# Side-chain preferences of a nanobody modelled against a DUF7718 domain

The surface covered by the binder consisted of a helical face, a neighbouring pair of strands and a loop arginine. It belonged to a DUF7718 domain-containing protein from unclassified Deltaproteobacteria, and the binder was a nanobody (VHH) of 114 residues. No design was made or assayed, and all structures and binding outcomes were computed.

Target sequence: MGFTVQLEVWHDAKWNPIVRYDGSHGFPHKDVFRRNGESRKEPLKMSFKEALVFADKDIRDRWEIYLQRFLRGDWP

Starting nanobody: QVQLQESGGGLVQAGGSLRLSCAASGSISSLKVMGWYRQAPGKQREFVAISLRSGTQVAGSVKGRFTISRDNAKNTVYLQMNSLEPEDTAVYYCNVVHRLREYWGQGTQVTVSA

Computed backbone of the complex, before any changes:
Amino acid sequence: MGFTVQLEVWHDAKWNPIVRYDGSHGFPHKDVFRRNGESRKEPLKMSFKEALVFADKDIRDRWEIYLQRFLRGDWP
Amino acid sequence: QVQLQESGGGLVQAGGSLRLSCAASGSISSLKVMGWYRQAPGKQREFVAISLRSGTQVAGSVKGRFTISRDNAKNTVYLQMNSLEPEDTAVYYCNVVHRLREYWGQGTQVTVSA
């Protein structure tokens, strides 16, 4: 049983992830995406319920910072 | 929908200056990210400058030479380009992110002759 909470930006006629919190693969994790196409995965040391709450708050609080970094070509 | 209109490009000698403008029109709130990118022939489009409510940022390659500014009343972003070098030759694109949708202008050619 998984969850997904993500920040996306619309370009190239589709939504593209910038930051994704995801419970797939049996553990909660944070994926980050660069504008150049690179990505990396960061495991979260917390329960799925805790990760969902954290992810929702993190995206609401930090989406502008994540977007700014993405637009510069940096890691979010 | 958001429409972008760039202006101010052209031919200039090395060491010269140009000021690019980009006016955004359509259904827009004041909460938007505006910026500039450029693409030289045969190269990937690269970040030049970005203006947010929290401040501005420029690419390291143009720091000290280019300045971004904005006029929120006119929904317009500016790129002041000083001390231009032939390596700055590119099509410059205005970029706006509004409600998490990215919009691009058509581009304006900047050519810097030796």

Residues are numbered sequentially along each chain, not by an antibody scheme. The target presented W63, E64, L67, Q68, L71 and R72 on the helical face, L7, E8, V9, W10, H11 and W15 on the strands, and R35 in the loop. The binder's CDR2 lay against the helix, while CDR3 paired its backbone with target W10. In the framework, Y37 rested on target R35 and hydrogen-bonded to the backbone of L71, and F47 lay against target R72.

All mutations were in the binder. Each mutant was built from, and compared with, the best design so far, termed the template.

## 1. L52I/R101K

In CDR2, L52 packed against target Q68, and in CDR3, R101 lay on target W10 and W15. The predicted effect of L52I/R101K was to reduce affinity, so the starting design remained the template. No reliable pose was obtained. Isoleucine branches closer to the backbone than leucine and may have fitted the helix less well, but the two mutations could not be separated.

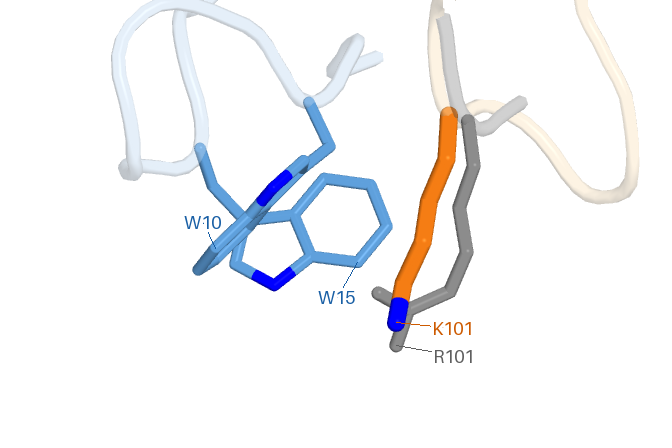
R101K beside target W10 and W15, with the old side chain in gray, the new one in orange and target residues in blue. These views use one predicted model apiece and draw its polar contacts as dashes; a bond that most other predictions lack is treated as absent in the text.

## 2. L52I/N95S/L100Y

L52 contacted target Q68, and N95 only grazed target R35. L100 packed against target L7, W15 and W63 and formed a backbone hydrogen bond with W10. In this mutant, the binder's predicted hold on the target was far weaker, and the template was kept. The complex could not be modelled with confidence. A tyrosine ring may have crowded the leucine's site, although L52I was again present.

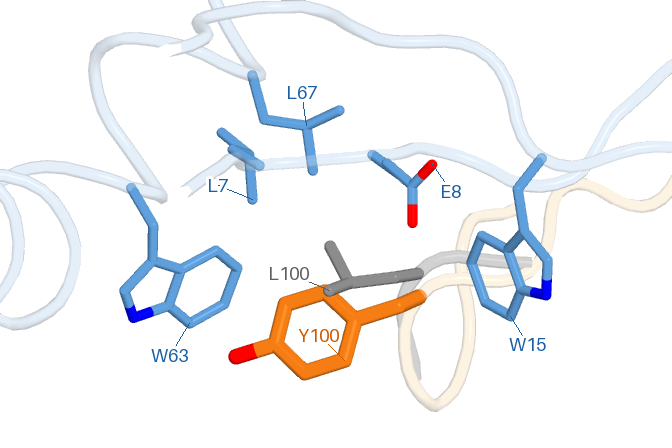
L100Y, laid onto the template's pose, among target L7, E8, W15, W63 and L67.

## 3. V97S/E102W

V97 rested on target L71. E102 paired its backbone with target W10, packed on H11 and formed a salt bridge with R35. The mutant was classified as strongly affinity-reducing in the predictions and was discarded. It had no dependable pose. Serine offers little nonpolar surface to a leucine, and tryptophan cannot form a salt bridge, so either loss could have mattered.

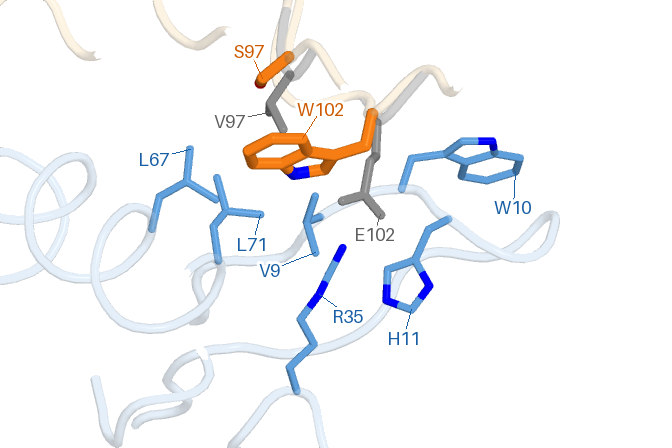
V97S and E102W, laid onto the template's pose, near target W10, H11, R35 and L71.

## 4. V33S/S54Y

V33 in CDR1 brushed target L67 and L71, and S54 in CDR2 was only marginally in contact with target Q68. Modelling suggested that, upon V33S/S54Y, the binder lost much of its affinity, and the template stood. The binding mode became uncertain. Such light contacts did not explain the loss, though added polarity beside the leucines or added bulk beside the helix may have contributed.

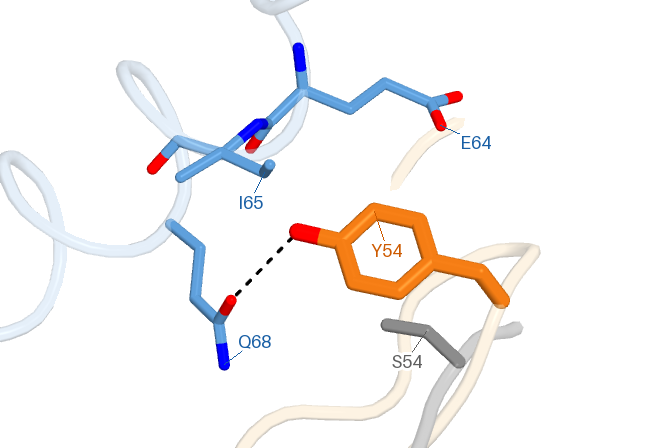
S54Y beside target E64, I65 and Q68.

## 5. L52H/V97E/R101D

L52 packed on target Q68, V97 on L71, and R101 on W10 and W15. Against the template, L52H/V97E/R101D was at a large disadvantage in predicted binding and was dropped. No convincing complex emerged. The mutant brought carboxylates to positions that had faced leucine and tryptophan, where shedding water would probably be costly, and the histidine's share was unknown.

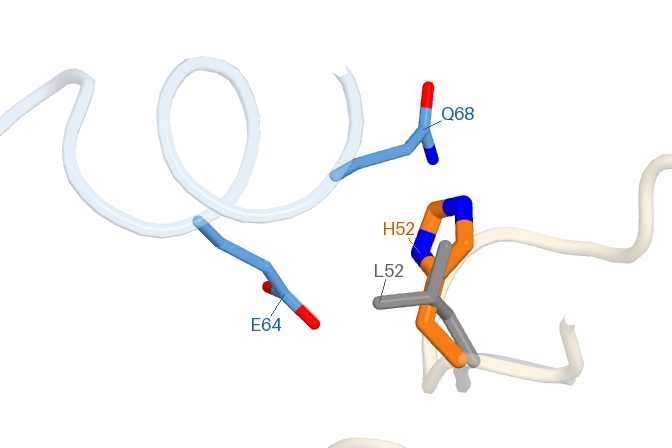
L52H, laid onto the template's pose, beside target E64 and Q68.

## 6. L31I/V58I/V97F

Neither L31 in CDR1 nor V58 in CDR2 touched the target consistently, whereas V97 packed on target L71. The mutant's computed binding fell far short of the template's, and it was not retained. Its placement on the target was unresolved. V97F was the likeliest cause, since it put a large ring at an existing contact, but it was not examined alone.

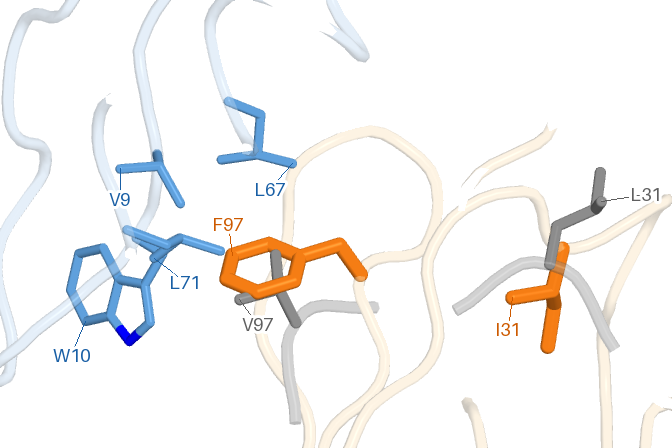
V97F and L31I, with target V9, W10, L67 and L71.

## 7. Q57N/L100Y

Q57 in CDR2 packed against target R72 and hydrogen-bonded to it. L100 lay among target L7, W15 and W63, with its backbone bonded to W10. The predicted effect of Q57N/L100Y was a large reduction in affinity, leaving the template unchanged. No pose could be trusted. Both mutants containing L100Y had now fared badly, consistent with limited room there, although the change at 57 may also have disturbed the bond to R72.

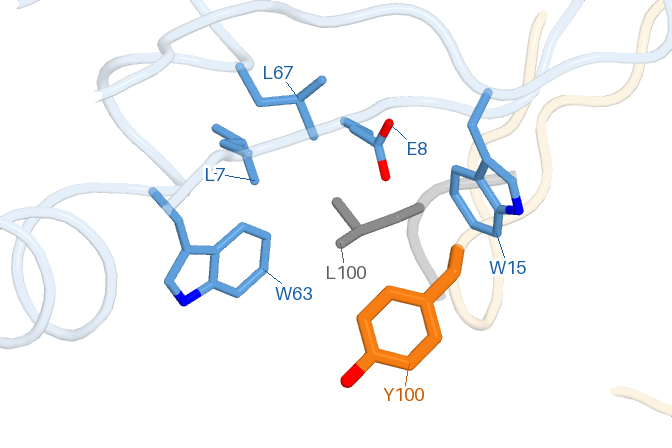
L100Y, laid onto the template's pose, with target L7, E8, W15, W63 and L67.

## 8. L31Y/L52M

L31 had no persistent partner, and L52 packed on target Q68. With L31Y/L52M, the binder's hold on the target was predicted to be stronger, and this mutant became the template.

Y31 hydrogen-bonded to target E64, and M52 packed against both E64 and Q68, while L100 lost its contact with target W63. Tyrosine apparently supplied the reach and the donor needed to engage the glutamate, and flexible methionine could lie along successive turns of the helix. Their separate shares were not resolved by this comparison.

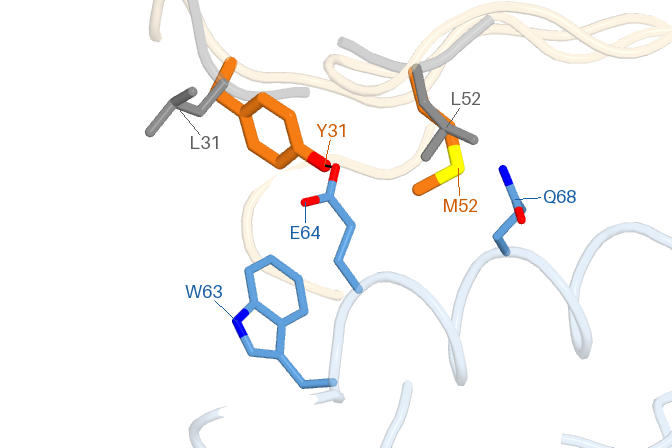
L31Y and L52M against target W63, E64 and Q68.

## 9. Y31R/V33F/L100P

Y31 bonded to target E64, and V33 lightly touched target L67 and L71. L100 packed on target L7 and W15 and shared a backbone hydrogen bond with W10. The predictions classed this mutant as strongly affinity-reducing, and it was set aside. It yielded no reliable complex. Proline lacks an amide hydrogen and restricts the backbone, so it may have disrupted the pairing with W10, though the CDR1 mutations could also have been responsible.

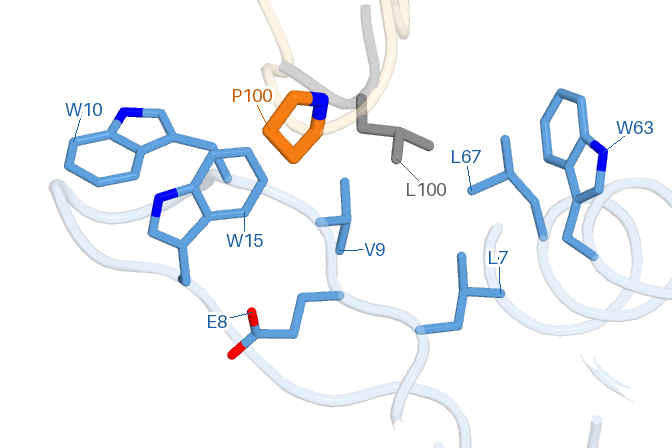
L100P, laid onto the template's pose, near target L7, V9, W10, W15 and W63.

## 10. L100N

The side chain of L100 lay against target L7 and W15, and its backbone bonded to W10. Modelling suggested that the binder lost affinity upon L100N, so leucine was retained. N100 kept the W10 bond and the W15 contact and added a hydrogen bond to the backbone of target E8, but no longer packed on L7. The new polar bond seemingly failed to repay the loss of nonpolar surface in a largely hydrophobic site.

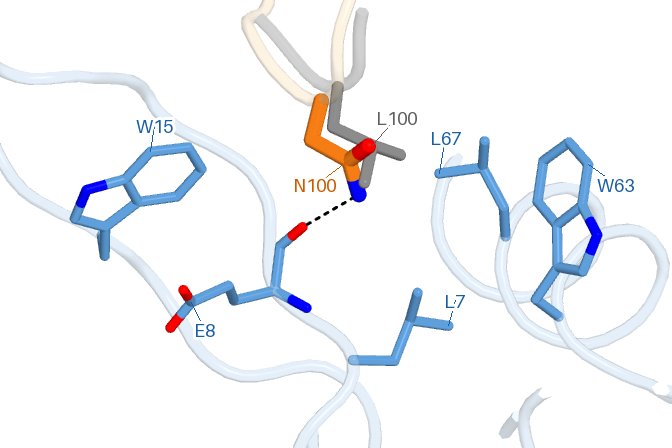
L100N among target L7, E8, W15, W63 and L67.

## 11. I50M

I50 in CDR2 packed on target L71. In predicted binding, the advantage went to I50M, which became the new template.

M50 contacted target Q68 and R72 as well as L71. Nearby, binder Q57 shifted its packing from R72 to Q68 while keeping its hydrogen bond to R72. The longer, unbranched side chain probably covered more of the helix, including the aliphatic stems of its polar residues.

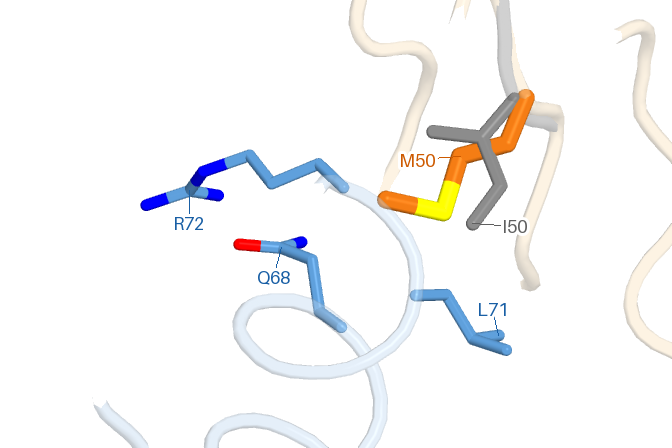
I50M against target Q68, L71 and R72.

## 12. V97I

V97 sat against target L71. The V97I mutant underperformed the template in computed binding, and valine stayed. I97 still packed on L71, and binder S54 gained hydrogen bonds to target E64. However, binder V33 lost the packing on L71 that it had in this template, and binder R53 lost a salt bridge with E64. One extra methyl group may have been enough to shift the neighbouring loops.

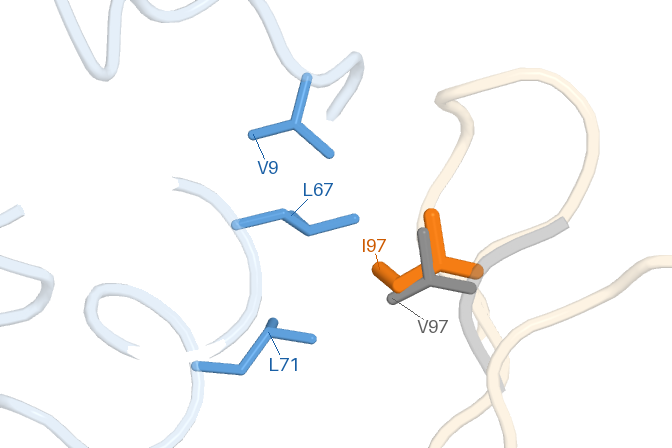
V97I beside target V9, L67 and L71.

## 13. R99Y

R99 in CDR3 made only glancing contact with target W15. R99Y was predicted to reduce affinity and was not carried forward. Y99 was similarly peripheral, and binder Q57 gained a hydrogen bond to target Q68. These contacts did not account for the decline.

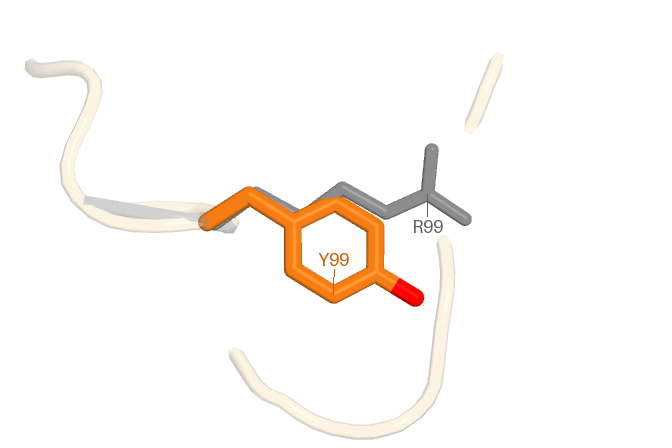
R99Y, with no target residue close enough to be drawn.

## 14. R99S/E102R

R99 skimmed target W15, while E102 engaged target W10 through its backbone, H11 by packing and R35 by a salt bridge. The mutant's predicted hold on the target was much weaker, and the template was unchanged. No credible pose was found. Charge reversal would have set an arginine against R35, a plausible source of repulsion, although R99S was not assessed separately.

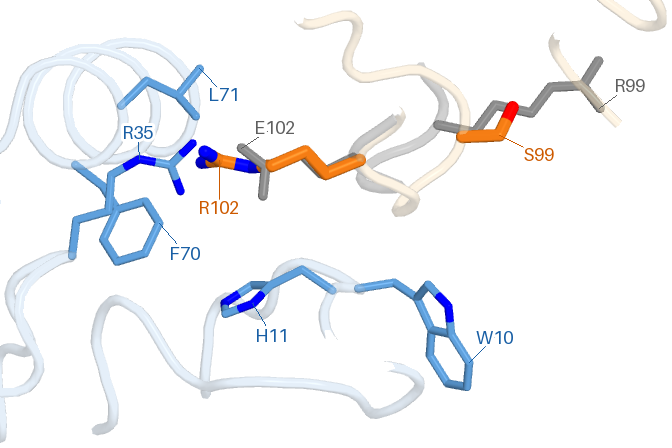
E102R and R99S, laid onto the template's pose, with target W10, H11, R35, F70 and L71.

## 15. E102N

Here E102, the partner of target W10, H11 and R35, was replaced alone. The computed classification of E102N was strongly affinity-reducing, and glutamate was kept. The binder could no longer be placed with confidence. Asparagine can make the same backbone bonds but is shorter and neutral, which pointed to the side chain, and probably its salt bridge with R35, as an anchor.

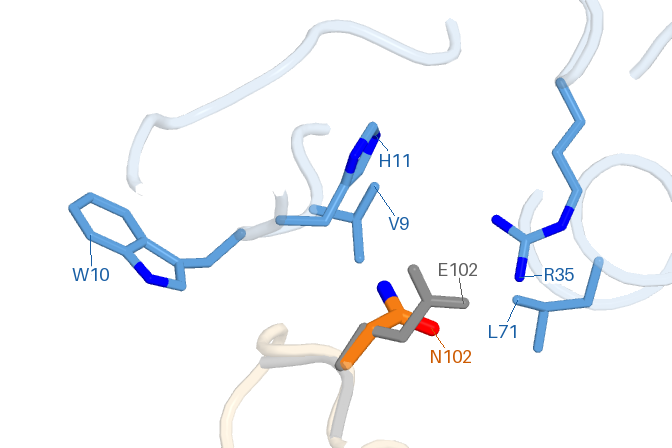
E102N, laid onto the template's pose, near target V9, W10, H11, R35 and L71.

## 16. R53H/R101L

R53 in CDR2 formed a salt bridge with target E64, and R101 packed on target W10. Modelling suggested a large loss of affinity upon R53H/R101L, and the mutant was rejected. Its pose was indeterminate. Leucine would forgo any attraction between a cation and the tryptophan ring, and histidine might have suited E64 poorly, but neither effect was isolated.

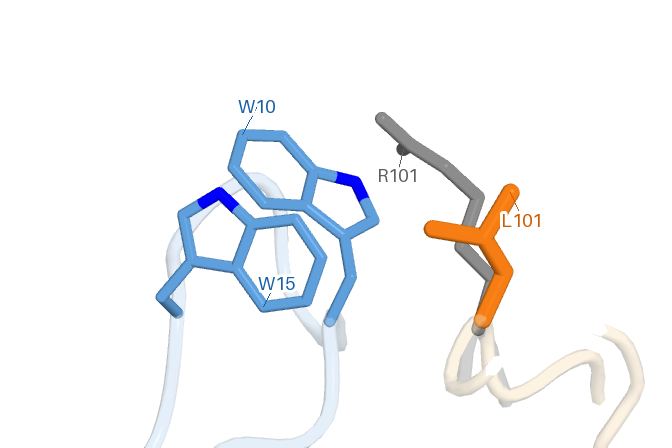
R101L beside target W10 and W15.

## 17. Y31F

Y31 hydrogen-bonded to target E64. Between Y31F and the template, predicted binding favored the template, which was retained. F31 made no lasting contact with the target. Because only the hydroxyl had been removed, the bond to E64 appeared to be what held the ring at the interface.

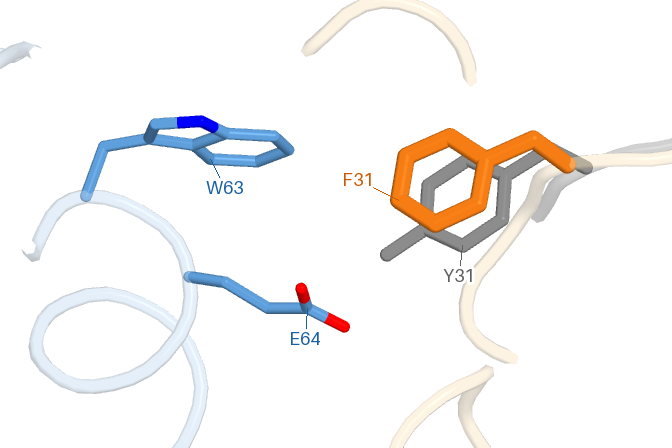
Y31F near target W63 and E64.

## 18. L100I/E102D

L100 packed on target L7 and W15, E102 contacted target H11 and R35, and both paired their backbones with W10. The mutant performed far below the template in predicted binding and was abandoned. No well-defined complex resulted, although hydrophobicity and charge were both conserved. Aspartate may have been too short to reach R35, or isoleucine's branching may have fitted poorly beside the strand.

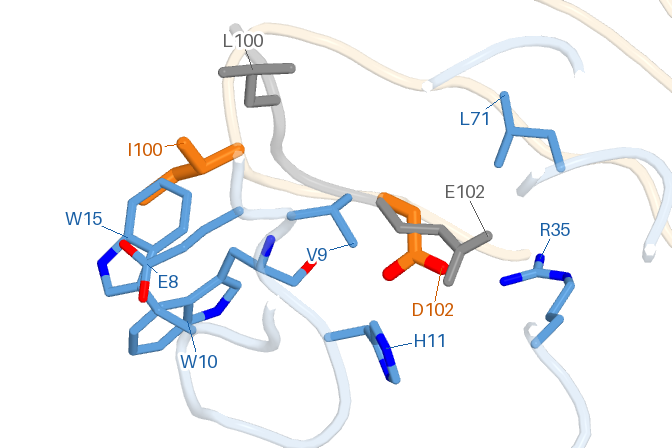
L100I and E102D, laid onto the template's pose, with target E8, W10, H11, W15 and R35.

## 19. R53S/Q57D/R101K

R53 formed a salt bridge with target E64, Q57 packed on target Q68 and hydrogen-bonded to R72, and R101 rested on target W10. R53S/Q57D/R101K was predicted to enhance affinity and was adopted as the template.

S53 hydrogen-bonded to E64, and K101 packed on both W10 and W15. D57 hydrogen-bonded to Q68, packed on R72 and formed a salt bridge with it. This new charge pair may have contributed, but no mutation could be credited alone. The result did show that the R53 salt bridge was dispensable here, and it made L52I the likelier liability in the first mutant, which also carried R101K.

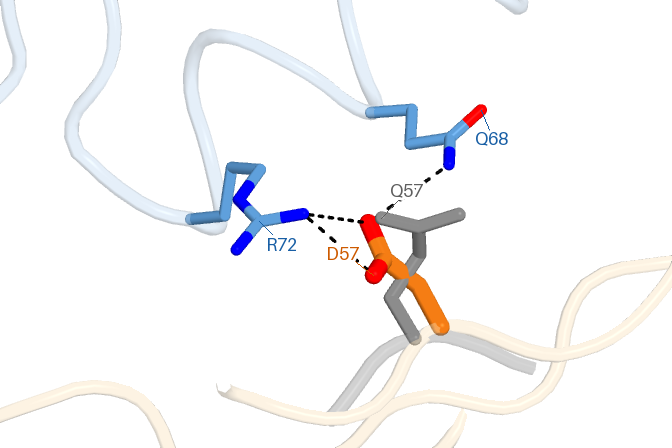
Q57D beside target Q68 and R72.

## The final design and the preferences of the target

The best design overall was the last mutant, which carried L31Y/I50M/L52M/R53S/Q57D/R101K. Its interface was modelled with confidence, and its predicted binding was far better than that of the starting nanobody.

Final nanobody: QVQLQESGGGLVQAGGSLRLSCAASGSISSYKVMGWYRQAPGKQREFVAMSMSSGTDVAGSVKGRFTISRDNAKNTVYLQMNSLEPEDTAVYYCNVVHRLKEYWGQGTQVTVSA

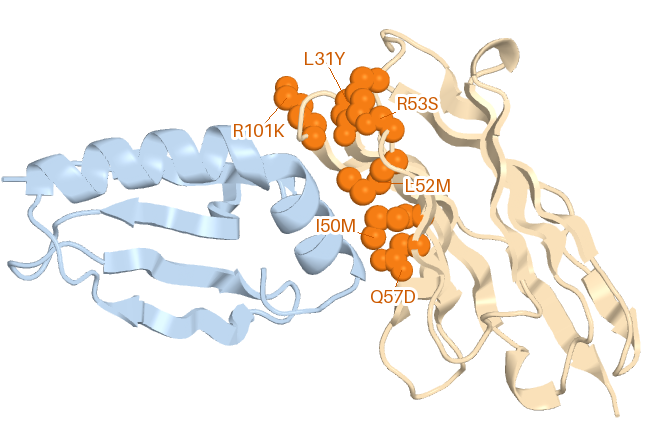
The final complex, with the target in pale blue, the binder in pale orange and the side chains that differ from the start as orange spheres.

Along the target's strands, the predictions favored a CDR3 that kept its backbone pairing with W10 through binder positions 100 and 102. They favored leucine at 100 against W15, a long cationic side chain at 101 over the tryptophans, and glutamate at 102 to reach R35.

On the helix, they favored methionines at binder positions 50 and 52, which together spanned target E64, Q68, L71 and R72. Target E64 was met by hydroxyl groups from Y31, which also packed on W63, and from S53 and S54. An aspartate at 57 complemented target R72. Small nonpolar V33 and V97 sat against target L71, while framework Y37 and F47 kept their contacts and were never varied.

The predictions argued against replacing E102, enlarging V97, putting asparagine at 100 or tyrosine at 99, and removing the hydroxyl of Y31. Branching near the backbone at 52, a ring at 100 and acidic residues facing the target's leucines or tryptophans also appeared unfavorable, though only in combination with other mutations.